A minibinder against an AbiV family protein

Target sequence: MNKQSFHYTADAARVISDDYIGLMDRDEYNSAIMHVKELINAANVLFMAKSYAPSVFLSITIFEEIAKIKSGHMRSWGQEIKQVRRSKDPLFQHVKKHKIALDNMYLIGDRLENSMGKDRAEEFFRKYQTGEYSNFREESLYFARCKNKLHIPSQQFDIKLSAEHLLVAIEMFSDEFWGVTAEASTICDTTDAIYIEVEKQLTSALSQRGSNLDFRHQNF

Starting binder sequence: SENDKESVNQLLILLDRVEKLIREGENPNAQKLYLEKMLVILILMVQDGSEMPKEDIKRIFDLTVELIDMIDEGASSEELMKVAEEIREVIQR

Predicted complex (target, then binder):
């Protein structure tokens, strides 16, 4: 049996907790999708204002909310379901939500690979699947002091990493929800303009970095 | 019902996209993702109290799962299209 594309989502759907019993009907499904669209709008506002680290935080929140929609619909289907405490529910565990959200997300088309490059897109997904990026949610919002260095989010999350997160969030949103309801399709289509503008900012920033790398050799 | 008309329309839109990819021999992961969305629509129909007979909903569901399994097993485009056409026939009853 080769059904691994839903592995993390199927595992999350086999449990239920009192804090999330699943999505019960079309209206709840559409409302949850509209909520994610509003998060995309907010992340874009932060991105365009150059608040890159907070935009990453919201993009990761978008991943987590997508995971809740994906698994929540399956929870109501009547599969064998085990009651668990909230602390054992994977939909309240950030790392597991990231794995659920990033299950096969970029495989429908070429848009994300064309924007980020195939190797970088694969690396991005791999790093969320392995947990290497698992601290980004906290690191994008909170400063910290370790033995060696003060961590400031804006020093870690630049335009490249912020744009990549937002592009992945938008692509994931469309790949998962377009076509399921007429309202979901309409909502997903409205995010295409945001994707295009974020991609332009990423492309422009990468071109400028290439040019700026040569300034070291200028004779002043 | 209004919800049933929407669900049938969305099923046919997704099936059209799957059939196009099957005929072109392209992107089996996209084929599967569209079929998985069809499974979500069938769940919505049950939740909405669809007027479609439950045996037809179950038939479409089982055929859709079969098609996903056939894609994973590397079935030919001809074999895949035969199942897709059977799904379409049940949807359009």
């Amino acid at each position: 049996m080769n059904k691994q594309s839903f592995h993390y989502t199927a595992d999350a759907a086999r449990v239920i907790s009192d804090d999330y019993i699943g999505l019960m009907d079309r209206d709840e499904y559409n409302s949850a999708i509209m909520h994610v669209k509003e998060l995309i709008n907010a992340a874009n506002v932060l991105f365009m204002a150059k608040s890159y680290a907070p935009s990453v935080f919201l993009s990761i929140t978008i991943f987590e909310e997508i995971a809740k929609i994906k698994s929540g619909h399956m929870r109501s289907w009547g599969q064998e379901i085990k009651q668990v405490r909230r602390s054992k529910d994977p939909l309240f565990q950030h790392v597991k939500k990231h794995k659920i959200a990033l299950d096969n997300m970029y495989l429908i088309g070429d848009r994300l690979e064309n924007s980020m490059g195939k190797d970088r897109a694969e690396e991005f997904f791999r790093k969320y699947q392995t947990g290497e990026y698992s601290n980004f949610r906290e690191e994008s919002l909170y400063f910290a002091r370790c033995k060696n260095k003060l961590h400031i989010p804006s020093q870690q999350f630049d335009i490249k990493l912020s744009a990549e997160h937002l592009l992945v969030a938008i692509e994931m949103f469309s790949d998962e929800f377009w076509g399921v309801t007429a309202e979901a399709s309409t909502i997903c289509d409205t995010t295409d303009a945001i994707y295009i503008e974020v991609e332009k900012q990423l492309t422009s920033a990468l071109s400028q970095r290439g040019s700026n790398l040569d300034f070291r050799h200028q004779n002043f | 019902s209004e919800n049933d008309k929407e669900s049938v329309n969305q099923l046919l839109i997704l099936l059209d996209r799957v059939e196009k990819l099957i005929r072109e021999g392209e992107n089996p992961n996209a084929q599967k993702l569209y079929l998985e969305k069809m499974l979500v629509i069938l769940i919505l129909m049950v939740q909405d109290g669809s007027e479609m007979p439950k045996e037809d909903i179950k038939r479409i569901f089982d055929l859709t799962v079969e098609l996903i399994d056939m894609i994973d097993e590397g079935a030919s485009s001809e074999e895949l299209m035969k199942v897709a056409e059977e799904i379409r026939e049940v949807i359009q009853r």

The target is a bacterial abortive infection protein of the AbiV family. The 93-residue binder uses mainly its first two helices to cover a site that includes target residues L23 to R26, H73 to W77, N104 to I108 and D175 to A182. Nothing here is measured: all structures and effects on binding come from a prediction model. Each design is compared with its parent, the best binder so far, and every replacement is in the binder.

Q47, on helix 2, hydrogen bonds to the target's L23 backbone and S76, while I60, on helix 3, has no steady contact. Is Q47K with I60M worth pursuing for binding?

Prediction: Yes, it binds better and becomes the parent. K47 hydrogen bonds to the backbone of target L23, H73 and R75 and lies against M24 and W77. Lysine's long, positive side chain probably suits these backbone oxygens. M60 stays clear of the target, though an indirect contribution is possible.

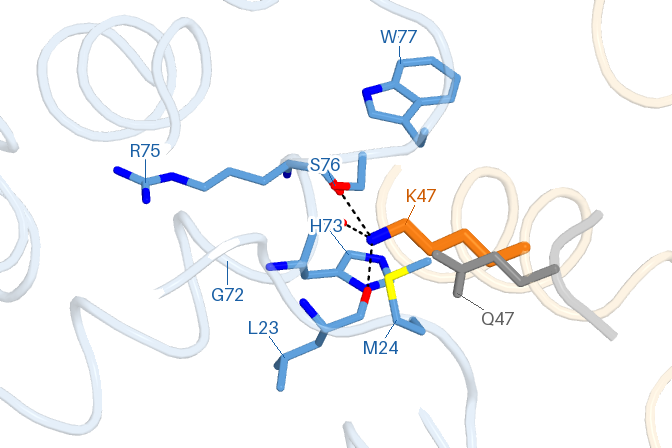
Q47K near target L23, H73, R75 and W77, with the old side chain gray, the new one orange and the target blue. Only one of the repeated predictions is pictured each time, with dashes for its possible hydrogen bonds; only those that persist from model to model count as bonds in the text.

E6, on helix 1, forms a salt bridge with target R26 and touches T181 and A182; N29, on helix 2, grazes target Y106. Would E6Y with N29S hurt binding?

Prediction: No, likely no real effect. Y6 gives up the salt bridge but hydrogen bonds to target S185 and the T181 backbone, perhaps an even trade. S29 rests on Y106.

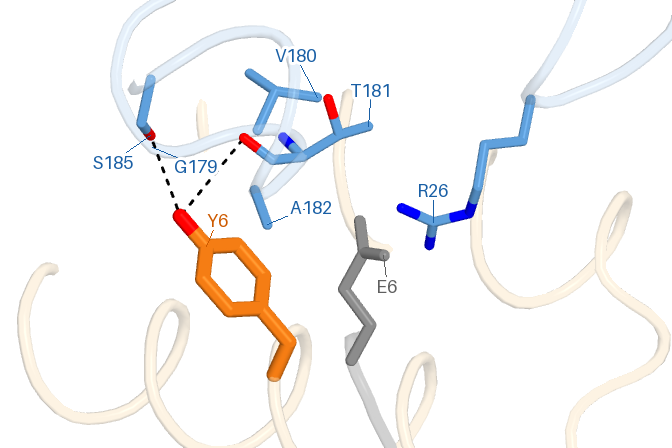
E6Y with target R26, T181, A182 and S185.

On helix 2, K37 hydrogen bonds to the target backbone at D175 and W178, and D48 forms a salt bridge with target R26. For K37A with D48T, in which direction does binding move?

Prediction: Downward, binding deteriorates. A37 only brushes target W178 and V180, and T48 leans on D25. Both charged anchors are gone, and either loss could be responsible.

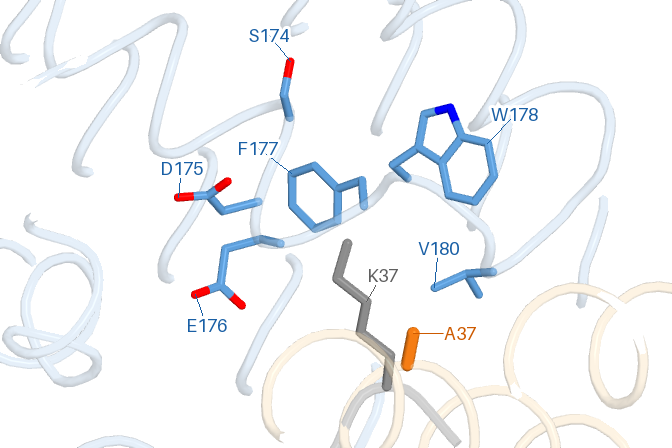
K37A with target D175, E176, W178 and V180.

I13, on helix 1, touches target W178, and K47 bonds to the target backbone at L23, H73 and R75. How would I13T with K47Q change the interaction?

Prediction: It would weaken it. T13 still touches W178, but Q47 keeps only the L23 hydrogen bond. The lysine is the likelier loss, although it is not changed alone.

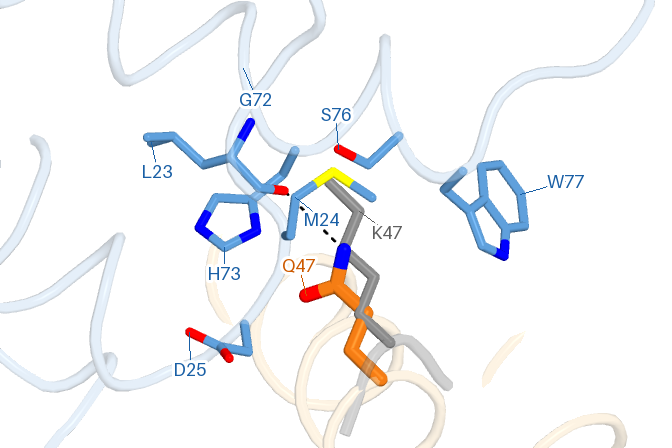
K47Q with target L23, D25, H73 and W77.

V40, in the middle of helix 2, sits against target Y29, H73 and V180, and E6 pairs with target R26. Is E6Y with V40L worth pursuing?

Prediction: Not for binding, which is about unchanged. The binder shifts its position, with Y6 reaching target S185. L40 loses Y29 but keeps the backbone hydrogen bond that position 40 makes to H73, suggesting some room for adjustment here.

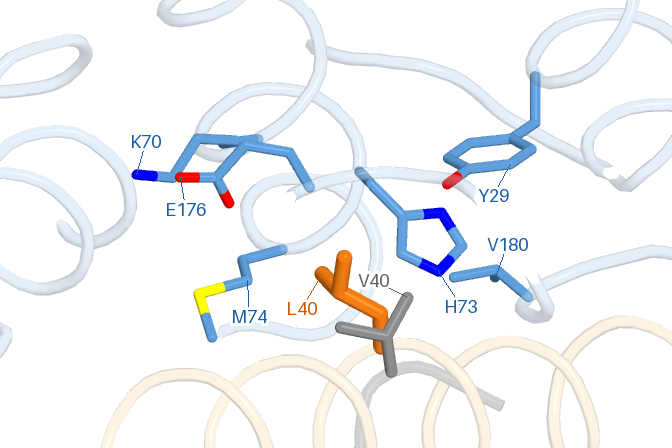
V40L with target Y29, H73 and V180.

Q10 hydrogen bonds to the target's G179 backbone, one helical turn from E6 and its salt bridge to target R26. Would E6Q with Q10M hurt binding?

Prediction: Yes, it would. Q6 retains a hydrogen bond to R26, while M10 merely touches G179. Since the tyrosine designs tolerate losing the salt bridge, suspicion falls on methionine, which cannot replace glutamine's hydrogen bond.

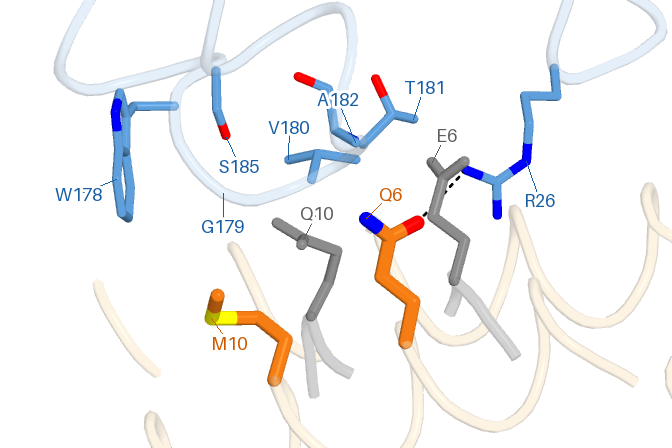
E6Q and Q10M with target R26, G179, T181 and A182.

On helix 2, L33 lies against target I108 and D175, and I43 against target H73 and W77. Which way does binding move with L33Y and I43Y?

Prediction: Downward. Y33 adds target Y106 and a hydrogen bond to the D175 backbone, and Y43 adds M74, but helix 1 loses some packing on target W178, G179 and T181. The bulky rings may unseat that helix; the new contacts alone do not explain the decline.

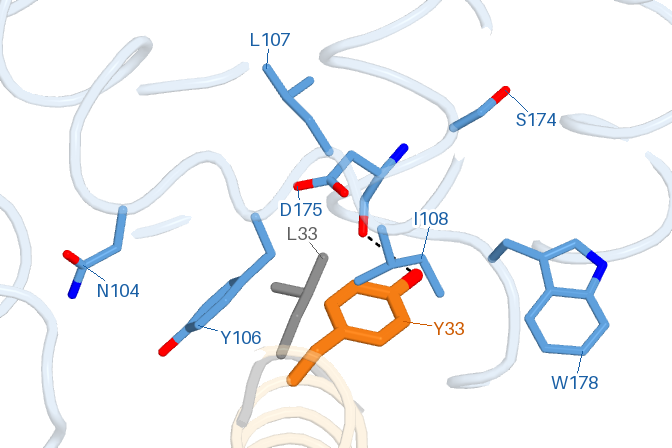
L33Y with target Y106, I108 and D175.

K37 bonds to the target backbone at D175 and W178, and I43 rests on target H73 and W77. How would K37Y with I43Y change the interaction?

Prediction: It would weaken it greatly, and the model can no longer place the binder reliably. Tyrosine lacks lysine's charge and flexibility and may not fit at 37. Both replacements at 37 and both designs with Y43 fare worse, so the blame cannot be divided.

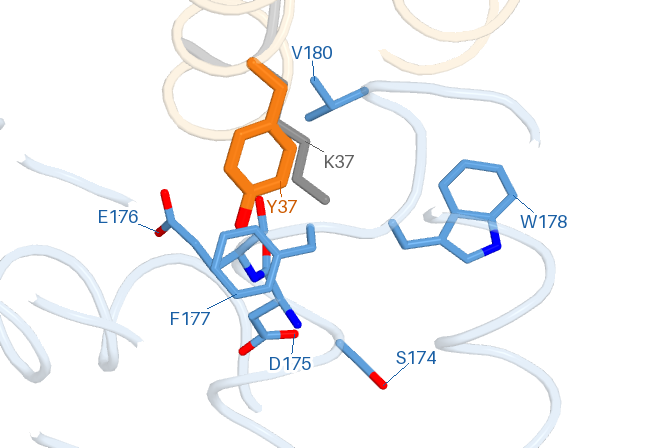
K37Y laid onto the parent's pose, with target D175, E176, W178 and V180.

L33 touches target I108 and D175, and L44, further along helix 2, touches target R26 and H73. Is L33K with L44F worth pursuing?

Prediction: Not for binding, which stays much the same. K33 forms salt bridges with target D175 and E176, and F44 extends to D25, Y29 and V180. Helix 1 loses some contacts, possibly cancelling these gains.

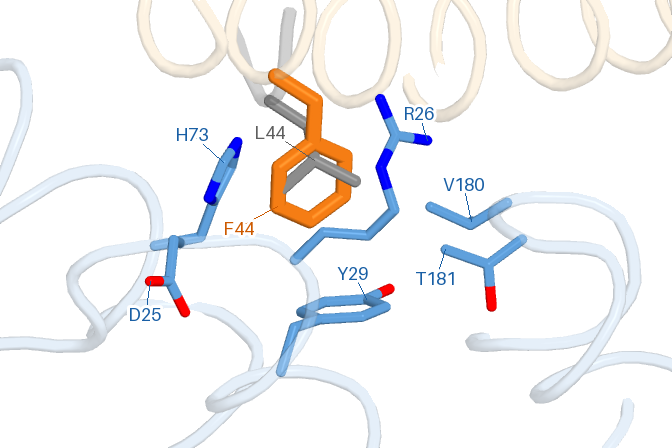
L44F with target D25, R26, Y29, H73 and V180.

E36, on helix 2, hydrogen bonds to target S5 and N104 and touches F6; V40 contacts target Y29, H73 and V180. Would E36K with V40S hurt binding?

Prediction: No, it should actually help, and this design becomes the parent. K36 keeps only the N104 bond, while S40 keeps V180 and its backbone bond to H73. The contacts do not explain the gain. Swapping an acid for a base may suit a site containing target D175 and E176, but neither replacement is tested alone.

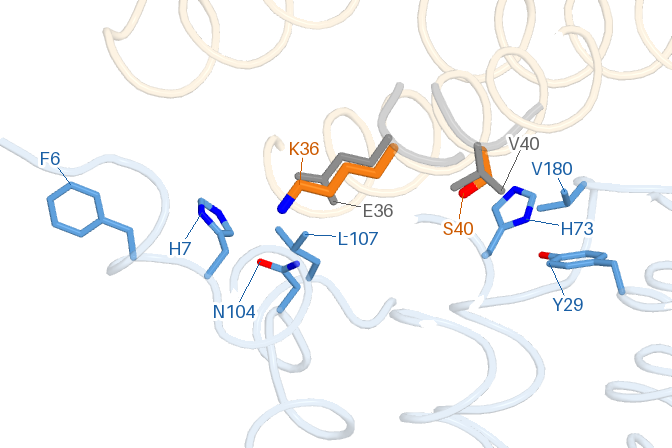
E36K and V40S with target F6, H73, N104 and V180.

R17, on helix 1, lies on target W178, and K36 bonds to target N104. Which way does binding move with R17H and K36R?

Prediction: No real change in either direction. H17 only skims W178, and R36 turns to target S5 and F6. Position 36 stays positive, which may matter more than its exact partner.

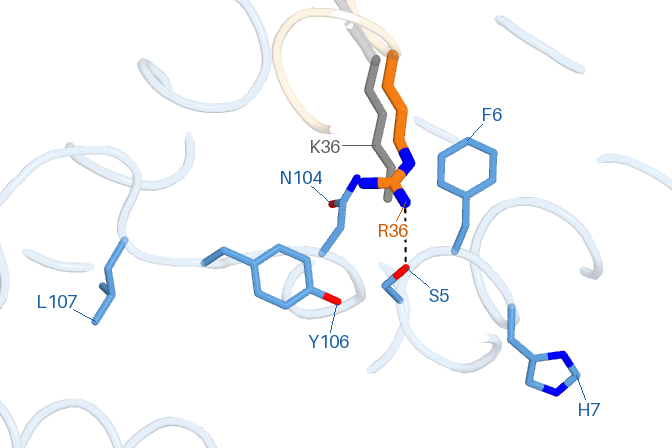
K36R with target S5, F6 and N104.

S7, on helix 1, hydrogen bonds to target R26, and S40 sits by target H73 and V180. How would S7Q with S40L change the interaction?

Prediction: It would weaken it. L40 adds packing on H73, but Q7 makes no lasting contact and binder D48 loses its salt bridge to R26. Leucine at 40 and loss of the S7 bond are both tolerated in earlier designs, so the wider disturbance around R26 is the likelier cause.

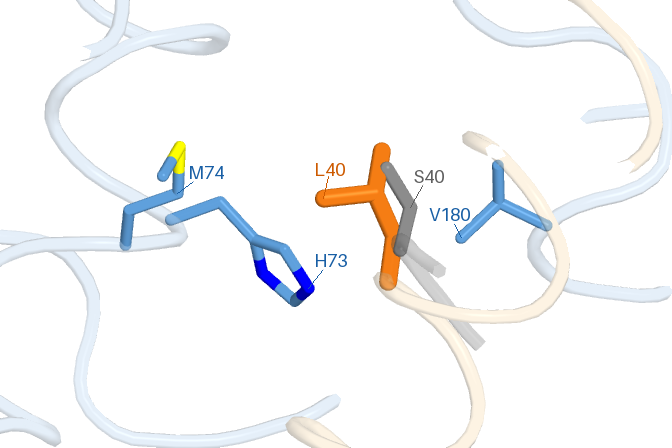
S40L with target H73, M74 and V180.

E6 pairs with target R26, and L33 touches target D175. Is E6W with L33R worth pursuing?

Prediction: Not for binding, which hardly moves. W6 spreads over target G179 to A182, and R33 forms a salt bridge with D175. These gains may be offset because binder positions 3, 6 and 7 lose their bonds to R26.

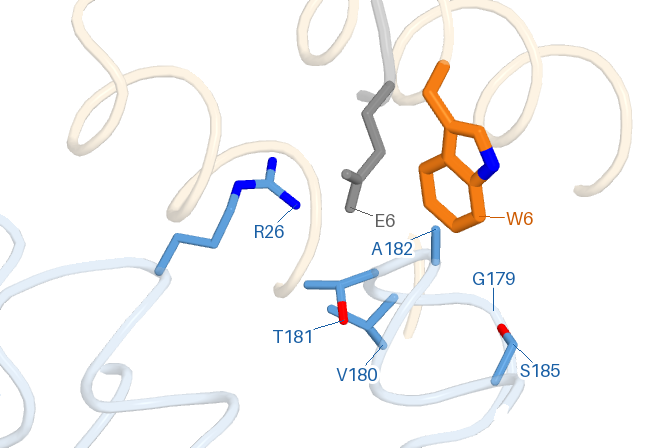
E6W with target R26, G179, V180, T181 and A182.

L14, on helix 1, touches target G179, and N29 touches target Y106 and L107. Would L14K with N29A hurt binding?

Prediction: No, probably no real effect. K14 gains a hydrogen bond to the G179 backbone as binder Q10 loses its own, so one donor seems to stand in for another. A29 keeps Y106.

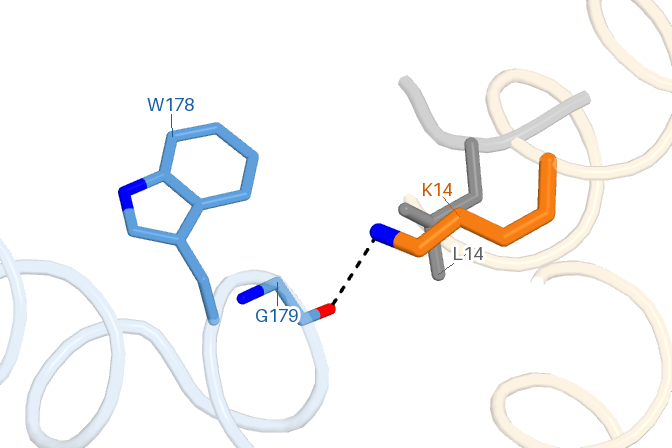
L14K with target W178 and G179.

R17 rests on target W178, while A84, on helix 4, has no steady target contact. Which way does binding move with R17K and A84S?

Prediction: Neither way to any real degree. K17 lies on W178 too, presumably because both long side chains can cover the ring, and S84 stays off the interface.

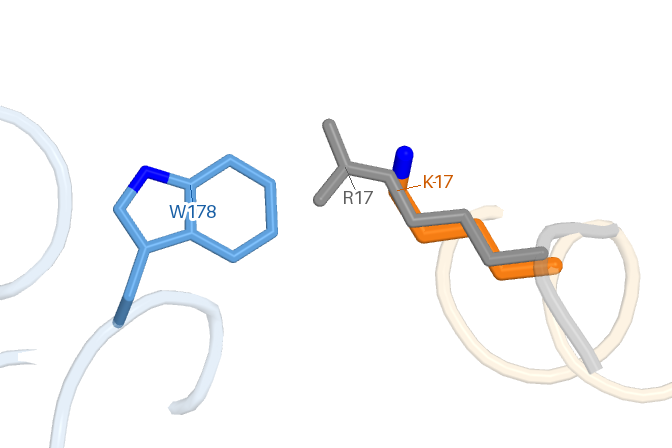
R17K with target W178.

A30, on helix 2, has no steady contact in this parent, and S40 sits by target H73 and V180. How would A30S with S40Y change the interaction?

Prediction: It likely wouldn't change it. S30 hydrogen bonds to the target's I108 backbone, and Y40 lies against H73, M74 and V180. Position 40 apparently has room for a ring, so small size is not a requirement there.

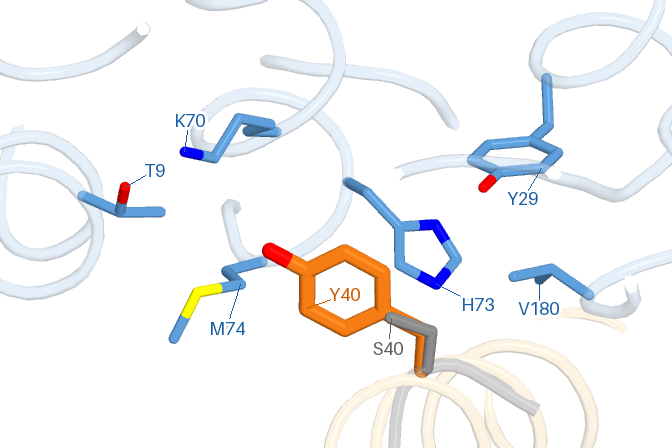
S40Y with target H73, M74 and V180.

K36 bonds to target N104, and K47 to the target backbone at L23 and H73. Is K36E with K47Q worth pursuing?

Prediction: No, it binds worse. E36 still reaches N104, but Q47 loses H73 and W77, turning to D25 and S76. Both returns to Q47 fare worse, which supports lysine there, although the charge reversal at 36 may contribute.

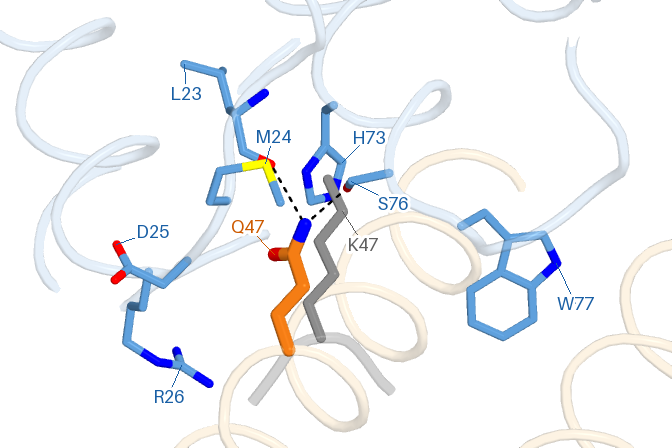
K47Q with target L23, D25, H73, S76 and W77.

The best design carries E36K, V40S, Q47K and I60M. It is predicted to bind far better than the starting binder, with a confidently modelled interface.

Final binder sequence: SENDKESVNQLLILLDRVEKLIREGENPNAQKLYLKKMLSILILMVKDGSEMPKEDIKRMFDLTVELIDMIDEGASSEELMKVAEEIREVIQR

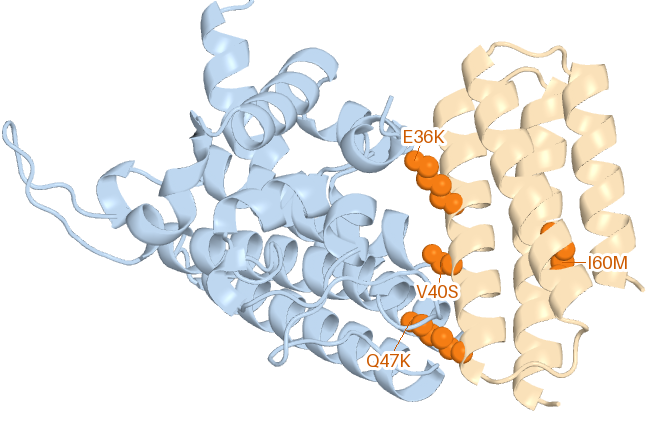
The final complex, with the target pale blue, the binder pale orange and the side chains that differ from the start as orange spheres.

For this target, the predictions favor a helix 2 that offers lysines to backbone oxygens: K47 by target L23 and H73, and K37 by target D175 and W178. They also favor keeping an acid at binder position 48 opposite target R26, a hydrogen bond donor such as Q10 toward target G179, and isoleucine at 43 against target H73 and W77. A positive residue at 36 with serine at 40 does well, though 40 also accepts tyrosine and keeps its backbone bond to target H73 across the side chains tried.

Binder positions 6, 14, 17, 29 and 33 accept some quite different side chains without predicted gain, so extra contacts alone are a poor guide. The predictions disfavor glutamine at 47, alanine or tyrosine at 37, tyrosine at 43, methionine at 10 and changes that break the salt bridge from D48 to target R26. All of these lessons come from paired replacements, so each single position's role remains an inference.